Mutational analysis of a minibinder modeled against PqqD

The target was coenzyme PQQ synthesis protein D (PqqD) from Bacillota, possibly represented here by a single domain. The binding site spanned the target's strand segment G30 to V34 and its flanking loops, a helical face including T37, D73, D76, F77, S80 and Q84, and a surface running from V8 to V25. All structures and effects on binding were computational estimates, and none was tested experimentally.

Target sequence: MKISKQYVIREILGEHIIVPTGQEVIRFQGIIAVNETGAFLVRYLQEHDADEEELTQALCRDFEIDSGTARKDIEDFIESVHRQGVLLVEEKKK

Starting sequence of the 90-residue binder: MESFEEFLKIVEKKGPIEAGKVVLKLKFLQERVKSYLREAIKGKKFMVRIPFYPEGKEEESLKAVIKKVGSFELGVIIYALFSDIYAEAQ

Folding the sequences together gives this model.
């Protein structure tokens, strides 16, 4: 799973905003307000093609939470990415 | 001029471009945008999409906002927020 670099992450007055650029502006037709954890995961997936296990480990490492909680959070995050229509480039397979 | 209600009338009558110009000049409106963003994500796990107003003229208006603001990312943010605020005011 890898998120397109056609989004730019900005911080405005302490809030994280994801802004589409280029042709993605026309397709996505909106912006995303995102919390700190969400911004970390989006930024991670823009730089890395990662699966759920890799994302879970990254979250545990950087936010010092247990793997069970992290795994559930990653499942919810991925659902949000799909539900919101965030553009994916390519998923890491096997 | 100093009230949010007056600002909403500008959004309604003049659209997102003129509204964006007013926000860029007035700190209390900038703080209102921050509060709006914080409230929009409140209770959401990770993210919430703030859609552009679905009018079919959004791209042309967005280009004009970007040109006047001088920043692509900021122009997109202003356009989306004021289109959404306008929809809520109806």
């Amino acid at each position: 799973m890898k998120i397109s670099k056609q989004y730019v992450i900005r911080e405005i007055l302490g809030e994280h905003i994801i802004v589409p650029t280029g042709q993605e502006v026309i397709r996505f037709q909106g912006i995303i307000a995102v919390n700190e954890t969400g911004a970390f995961l989006v930024r991670y997936l823009q730089e890395h093609d990662a699966d759920e296990e890799e994302l879970t480990q990254a979250l545990c490492r950087d936010f010092e939470i247990d793997s069970g909680t992290a795994r559930k959070d990653i499942e919810d995050f991925i659902e949000s990415v799909h539900r919101q229509g965030v553009l994916l480039v390519e998923e890491k397979k096997k | 001029m100093e009230s949010f209600e007056e600002f909403l009338k500008i959004v309604e009558k003049k659209g997102p471009i003129e509204a964006g110009k007013v926000v860029l000049k007035l700190k209390f409106l900038q703080e209102r945008v921050k509060s709006y963003l914080r409230e929009a994500i409140k209770g959401k796990k990770f993210m919430v999409r703030i859609p552009f107003y679905p009018e079919g003229k959004e791209e042309e208006s967005l280009k004009a906002v970007i040109k006047k603001v001088g920043s692509f990312e900021l122009g997109v943010i202003i356009y989306a927020l004021f289109s959404d605020i306008y929809a809520e005011a109806q």

In the starting model, the binder's strand 1 and adjoining loops paired through backbone hydrogen bonds with the target between Q29 and N35. The binder's helix 3 lay against target L13, E15, I17 and V34. Each candidate was built from, and compared with, the best design so far, called the baseline. All mutations were in the binder.

The first candidate carried M47->Y + R49->F, both in strand 1. M47 had rested against target I32, V34, F77, S80 and Q84, while R49 had contacted target F28 and hydrogen-bonded to F28, Q29 and Q84. Relative to the baseline, the pair lowered predicted affinity. No reliable binding arrangement emerged. A rigid tyrosine may have fitted poorly where flexible methionine had sat, but the effects of the two mutations could not be separated.

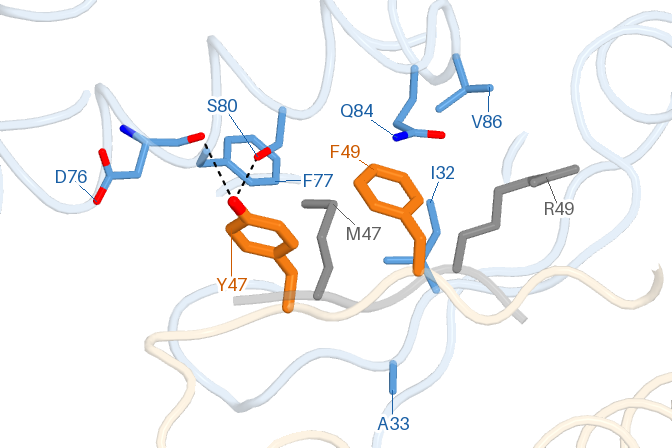
M47->Y + R49->F near target I32, F77, S80 and Q84, with old side chains in gray, new ones in orange and target residues in blue. These views use one predicted model apiece and draw its polar contacts as dashes; the description keeps to bonds found in a majority of the models.

In L37->Q + R49->K, the helix 3 leucine that lay against target E15 and I17 was replaced along with the arginine bonded to the backbone of target F28 and Q29. This variant's engagement with the target likely faded, and its placement was uncertain. Glutamine is more polar than leucine, and lysine keeps arginine's charge without its branched hydrogen-bonding group, so either could have contributed.

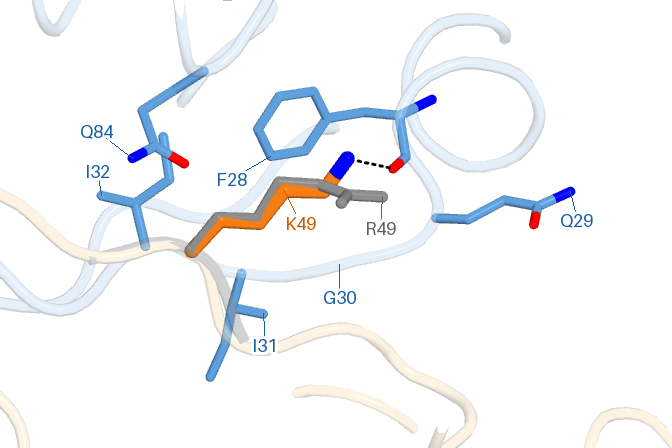
R49->K near target F28, Q29 and Q84.

R38->K + M47->T altered the helix 3 arginine that formed a salt bridge with target E15, and the methionine beside target V34 and F77. With these mutations, the modeled complex appeared much less stable than the baseline. The model offered no dependable contacts. Lysine could in principle retain a salt bridge, whereas threonine was probably too short to fill methionine's space.

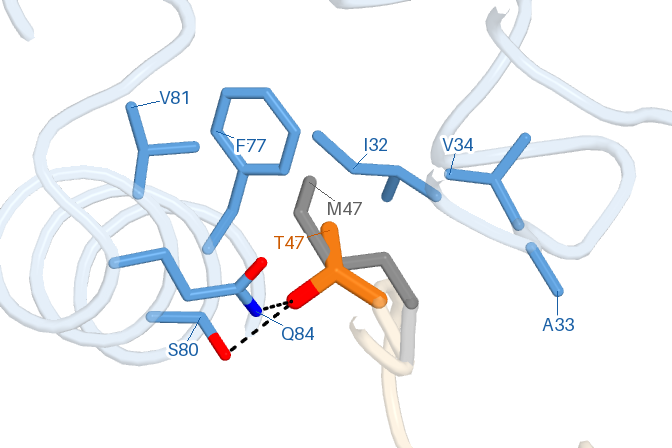
M47->T near target I32, V34, F77 and Q84.

Next came F52->D + F72->M + E73->Q. The binder's loop residue F52 had contacted target Q29 and G30, with a backbone hydrogen bond to Q29; its F72 and E73, in helix 5, had no consistent target partner. Once these mutations were introduced, the predicted interaction weakened. The binding geometry was unresolved, leaving a charge at position 52 and changes within the binder's fold as possible causes.

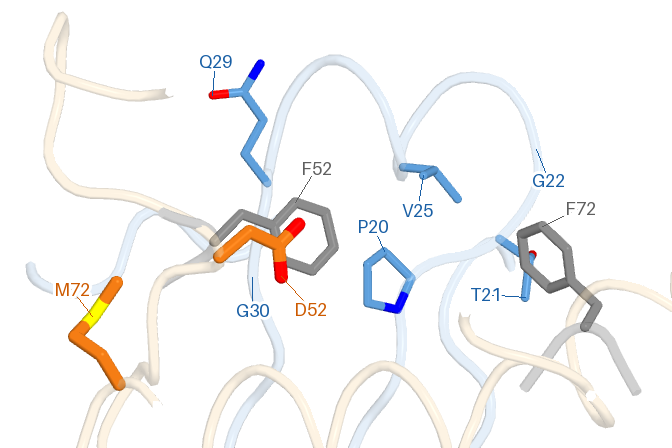
F52->D + F72->M, shown with target V25, Q29 and G30.

K34->G + V76->R replaced a helix 3 lysine that leaned on target L13 and hydrogen-bonded to its backbone, plus a helix 5 valine without regular target contact. The pair kept predicted affinity near baseline. Glycine only grazed target L13 and E15, and R76 found no partner. Binder M47 gained contact with target V81, while binder F46 lost target G38. The lysine's hydrogen bond thus seemed dispensable, but the baseline was retained.

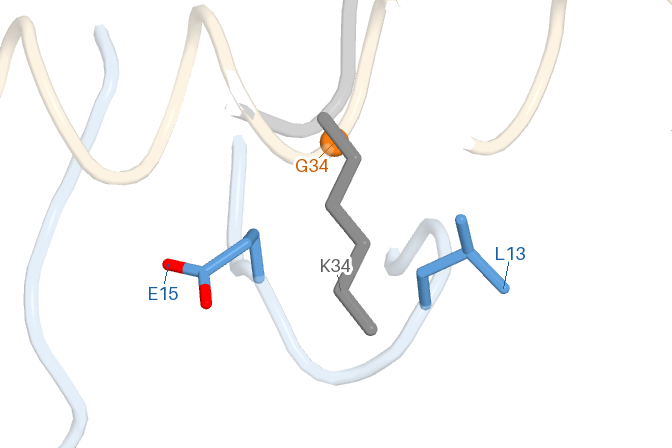
K34->G beside target L13 and E15.

I50->K + F52->Y changed the end of the paired segment, where I50 had contacted target I31 and F52 had met target Q29 and G30, each also forming a backbone hydrogen bond. Engagement with the target likely fell sharply. No trustworthy complex was obtained. A charged lysine against the nonpolar target I31 was a plausible liability, although the tyrosine might also have interfered.

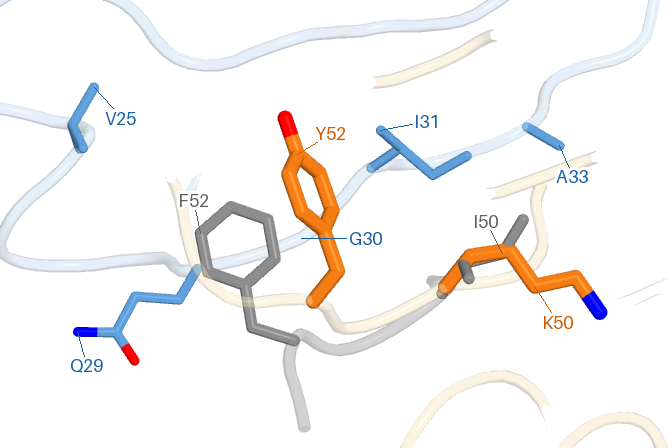
I50->K + F52->Y near target Q29, G30 and I31.

F52->N + F72->Y replaced the phenylalanine beside target Q29 and G30 and the helix 5 phenylalanine that lacked a target partner. Carrying both, the modeled complex appeared far more stable, and this candidate became the baseline. N52 made backbone hydrogen bonds with target Q29 and G30 and rested on G30 and I31, while Y72 made no persistent contact. Binder I41, I85 and A89 gained contacts with target A33, I12 and V19, respectively, although binder L37 lost target I17 and binder F46 lost target G38. Extended backbone pairing and closer seating of helix 5 may have explained the gain, which could not be assigned to either mutation alone.

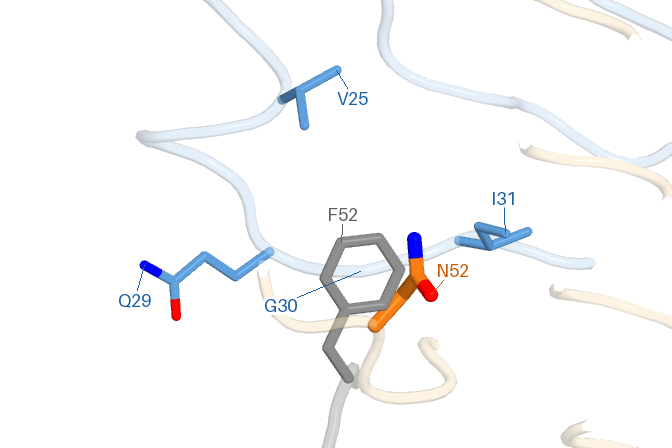
F52->N beside target Q29, G30 and I31.

On this baseline, R49->F + A89->V replaced the arginine bonded to target F28 and Q29 and the helix 5 alanine touching target V19. The predicted interaction persisted essentially unaltered, and neither mutation was kept. F49 lay along target F28, Q29 and G30, V89 reached target V8, R10, V19 and T21, and binder Y86 met target P20. The added packing may have offset the loss of arginine's hydrogen bonds and of the bond between binder N52 and target G30.

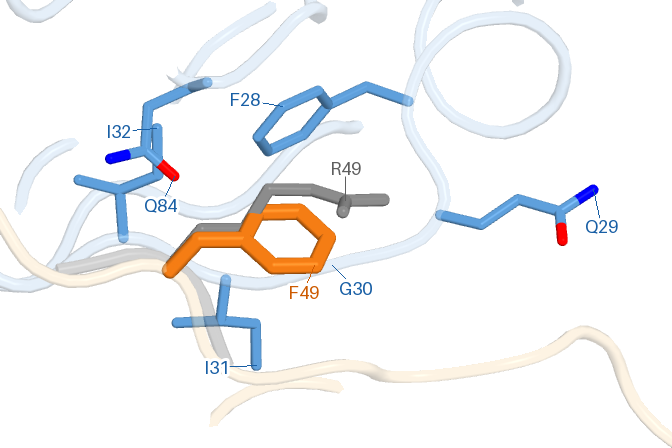
R49->F near target F28, Q29 and G30.

E2->S + R49->F combined a mutation near the binder's N-terminus, which had no lasting target contact, with the same replacement of the arginine beside target F28. Predicted affinity stayed about level with the baseline, which was retained. S2 remained unengaged, and F49 contacted target F28, Q29, G30 and V86. Binder Y86 again gained target P20, and N52 again lost its bond to target G30, suggesting a similar trade.

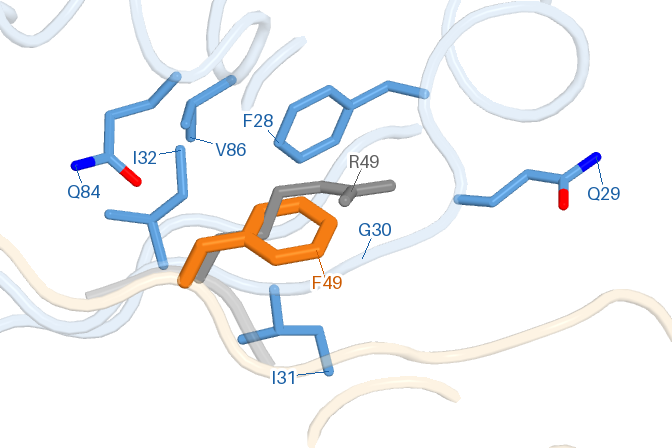
R49->F with target F28, Q29, G30 and V86.

L26->N + R49->F + N52->F altered a loop leucine without a target partner, the arginine at target F28 and Q29, and the asparagine spanning target Q29 to I31. Engagement likely dropped steeply. N26 made no regular contact, and F49 covered target F28 to G30. F52 kept the bond to target Q29 and touched G30, but lost the G30 bond and the I31 contact; binder P54 also left target Q29. Two nearby phenylalanines may together have loosened this end of the pairing, though a role for N26 was not excluded.

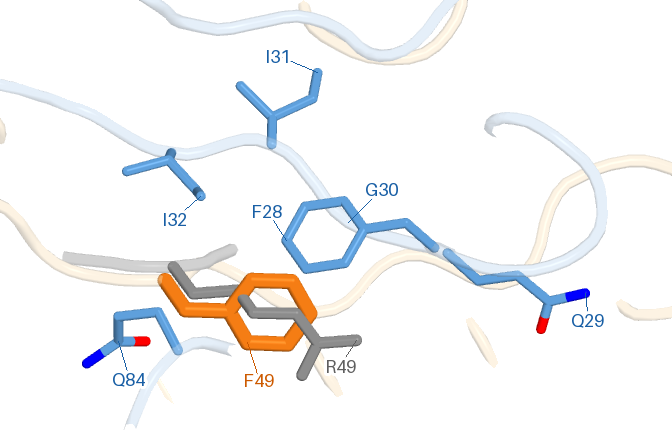
R49->F near target F28, Q29, G30 and I31.

M47->T + G56->D replaced the methionine nestled among target I32, V34, F77, S80 and Q84, and a loop glycine with no stable target contact. The modeled complex appeared markedly less stable than the baseline. T47 only brushed target A33 and V34, and D56 was unengaged. Binder F46, R49 and N52 lost hydrogen bonds to target N35, F28 and G30, respectively. As in the earlier threonine variant, an underfilled hydrophobic site was the likely problem, although neither candidate isolated it.

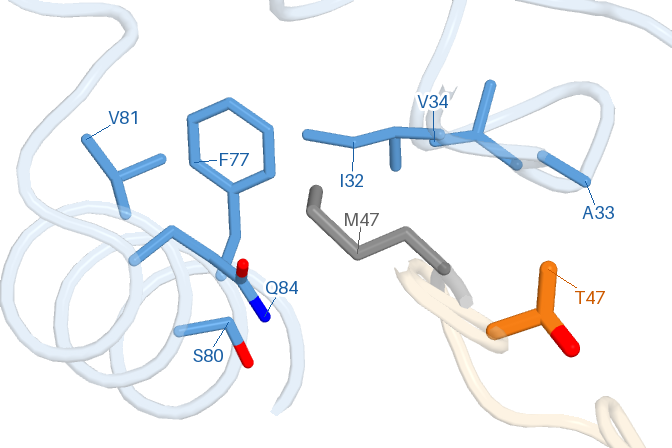
M47->T among target I32, A33, V34 and F77.

L26->N + A89->V paired mutations of the noncontacting loop leucine and the alanine on target V19. With both introduced, the predicted interaction held roughly steady, and the baseline stood. N26 had no partner, while V89 reached target V8, R10 and V19. Wider contact at this edge evidently did not guarantee a gain.

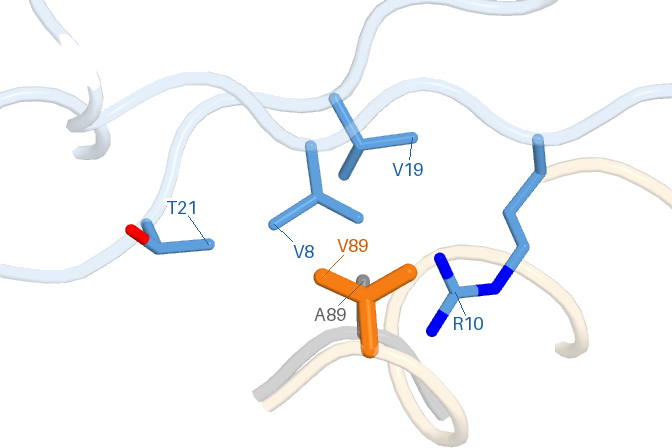
A89->V near target V8, R10 and V19.

F82->L + Q90->E changed a helix 5 phenylalanine lying on target I17 and I31, and the terminal glutamine, which touched target T21 and hydrogen-bonded to the backbone of P20. The pair greatly lowered predicted affinity. L82 retained only target I31, E90 disengaged, and binder N52 no longer rested on target G30 or I31. Leucine probably covered less hydrophobic surface, and glutamate lacked the amide that could donate a hydrogen bond to a backbone carbonyl.

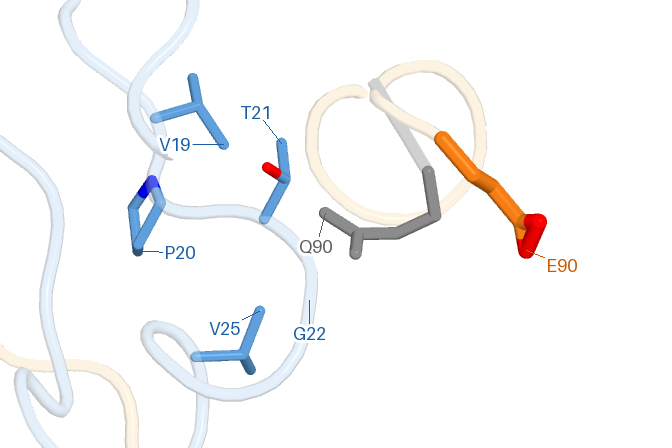
Q90->E near target P20 and T21.

R49->F + Y72->K again replaced the arginine bonded to target F28 and Q29, now with the noncontacting helix 5 tyrosine. Engagement likely remained steady, and the candidate was not carried forward. F49 lay on target F28 to G30, binder N52 lost its bond to target G30, and K72 had no partner. An aromatic side chain at binder position 72 therefore seemed unnecessary in this setting.

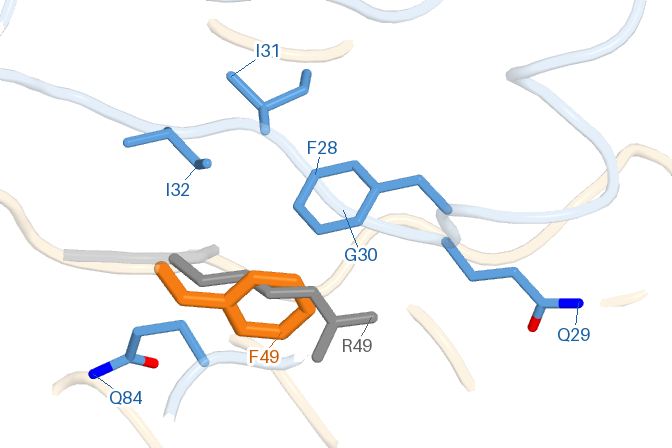
R49->F alongside target F28, Q29 and G30.

Q30->F + F46->T + I50->H touched three parts of the interface. Binder Q30, in helix 3, had contacted target L13. Loop residue F46 had rested on target T37, D73, D76 and F77, with a backbone bond to N35, and I50 had paired with target I31. The modeled complex appeared far less stable than the baseline and had no well-defined arrangement. Removing the large ring from the target's helical face was a plausible cause, confounded by the other two mutations.

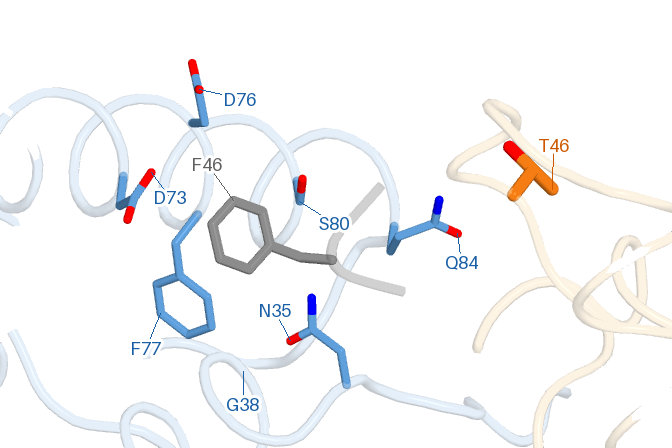
F46->T near target N35, D73, D76 and F77, with the variant superimposed on the earlier design's pose.

K45->T + Y86->P replaced a loop lysine that only skimmed target N35 in this baseline, and a helix 5 tyrosine resting on target V25. Once they were introduced, the predicted interaction weakened substantially. T45 still skimmed target N35, but P86 had no consistent contact. Binder Q90 lost its bond to target P20, and binder N52 lost target I31. Proline lacks a backbone NH and probably distorted the helix end, besides removing the aromatic surface.

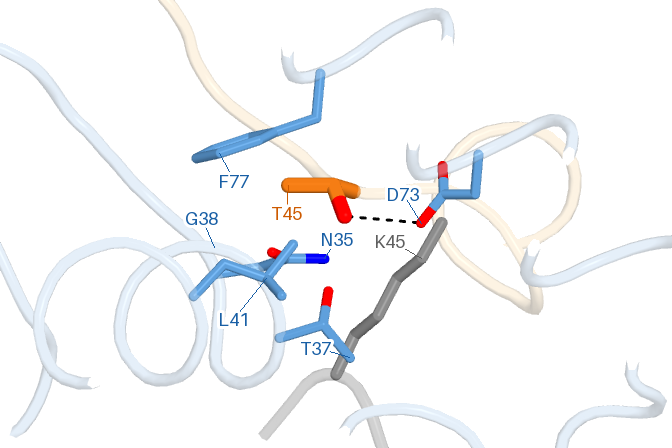
K45->T near target N35, T37 and D73, with the old binder superimposed on the new pose.

E2->S + N52->F + A89->V changed the unengaged N-terminal glutamate, the asparagine paired with target Q29 and G30, and the alanine on target V19. The combination raised predicted affinity and became the baseline. F52 preserved the backbone bonds and the contacts with target G30 and I31, V89 touched target V8 and V19, and S2 had no partner. Binder M47 gained target V81, while R49 lost its bond to target F28. Added hydrophobic packing may have helped, but no mutation could be credited individually. Phenylalanine, here accompanied by R49, was evidently compatible with the extended pairing, so the earlier gain need not have come from asparagine itself.

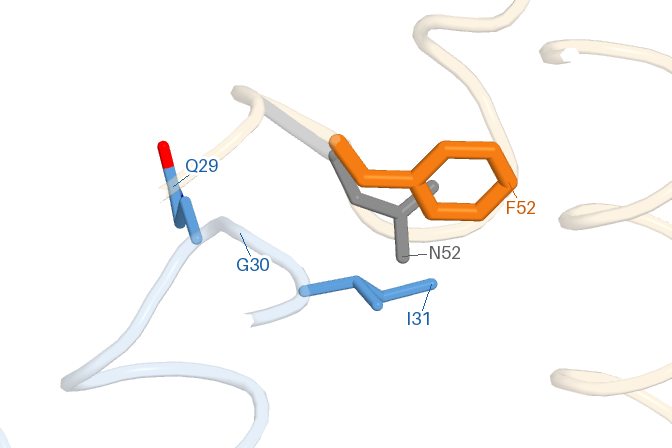
N52->F beside target Q29, G30 and I31.

Y86->D + E88->M altered helix 5, where the tyrosine now covered target V19, P20, V25 and I31 and the glutamate had no regular partner. Engagement likely declined sharply, and the baseline was kept. The binder shifted, with D86 scarcely reaching target T21 and G22 and M88 meeting target R10. Binder K34 and L37 gained target E15 and I17, and R49 regained its bond to target F28. However, binder F82 and I85 lost target I31 and I12, and F52 lost its bond to target G30. A short, charged aspartate probably could not replace the ring on this nonpolar patch.

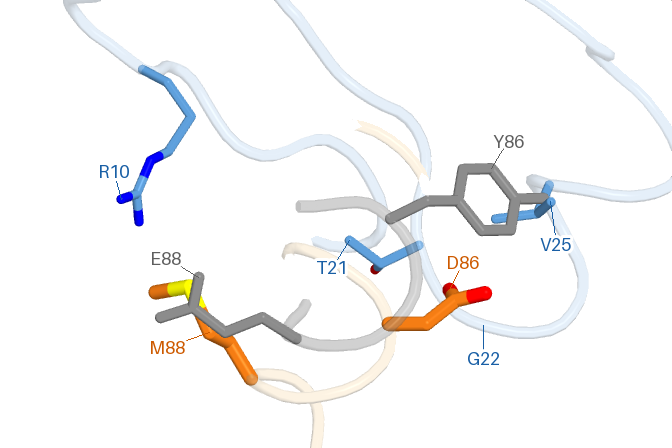
Y86->D + E88->M near target R10, T21, G22 and V25, with the old binder superimposed on the new pose.

The best design overall was the E2->S + N52->F + A89->V candidate. With F52 restored, it differed from the start by E2->S + F72->Y + A89->V. Its interface was modeled with confidence, and its predicted binding was far better than that of the starting design.

Final sequence: MSSFEEFLKIVEKKGPIEAGKVVLKLKFLQERVKSYLREAIKGKKFMVRIPFYPEGKEEESLKAVIKKVGSYELGVIIYALFSDIYAEVQ

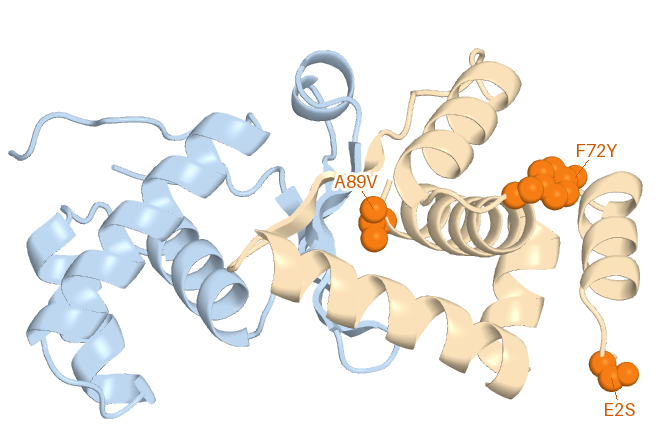
The final complex, with the target in pale blue, the binder in pale orange and side chains differing from the start as orange spheres.

Overall, the predictions favored continuous backbone pairing from binder F46 through V48 and I50 to F52, along target N35 to Q29. Supporting it were a large ring at binder position 46 against the target's helices, a long, flexible nonpolar chain at 47 beside target V34 and F77, and a hydrophobic residue at 50 facing target I31. Position 52 accepted phenylalanine or asparagine, seemingly best when the bond to target G30 survived. Position 49 tolerated phenylalanine alongside N52, though without improving on arginine.

The favored models also laid binder F82, I85, Y86 and V89 over the target's nonpolar V8, I12, V19, V25 and I31, with the amide of binder Q90 at target P20. Binder R38 and K45 supplied positive charges opposite target E15 and D73/D76. Although mutations were always assessed in combination, the predictions argued against shrinking binder position 46, 47 or 82, placing tyrosine at 47, putting polar or charged groups at 50, introducing proline or aspartate at 86, or making 90 acidic.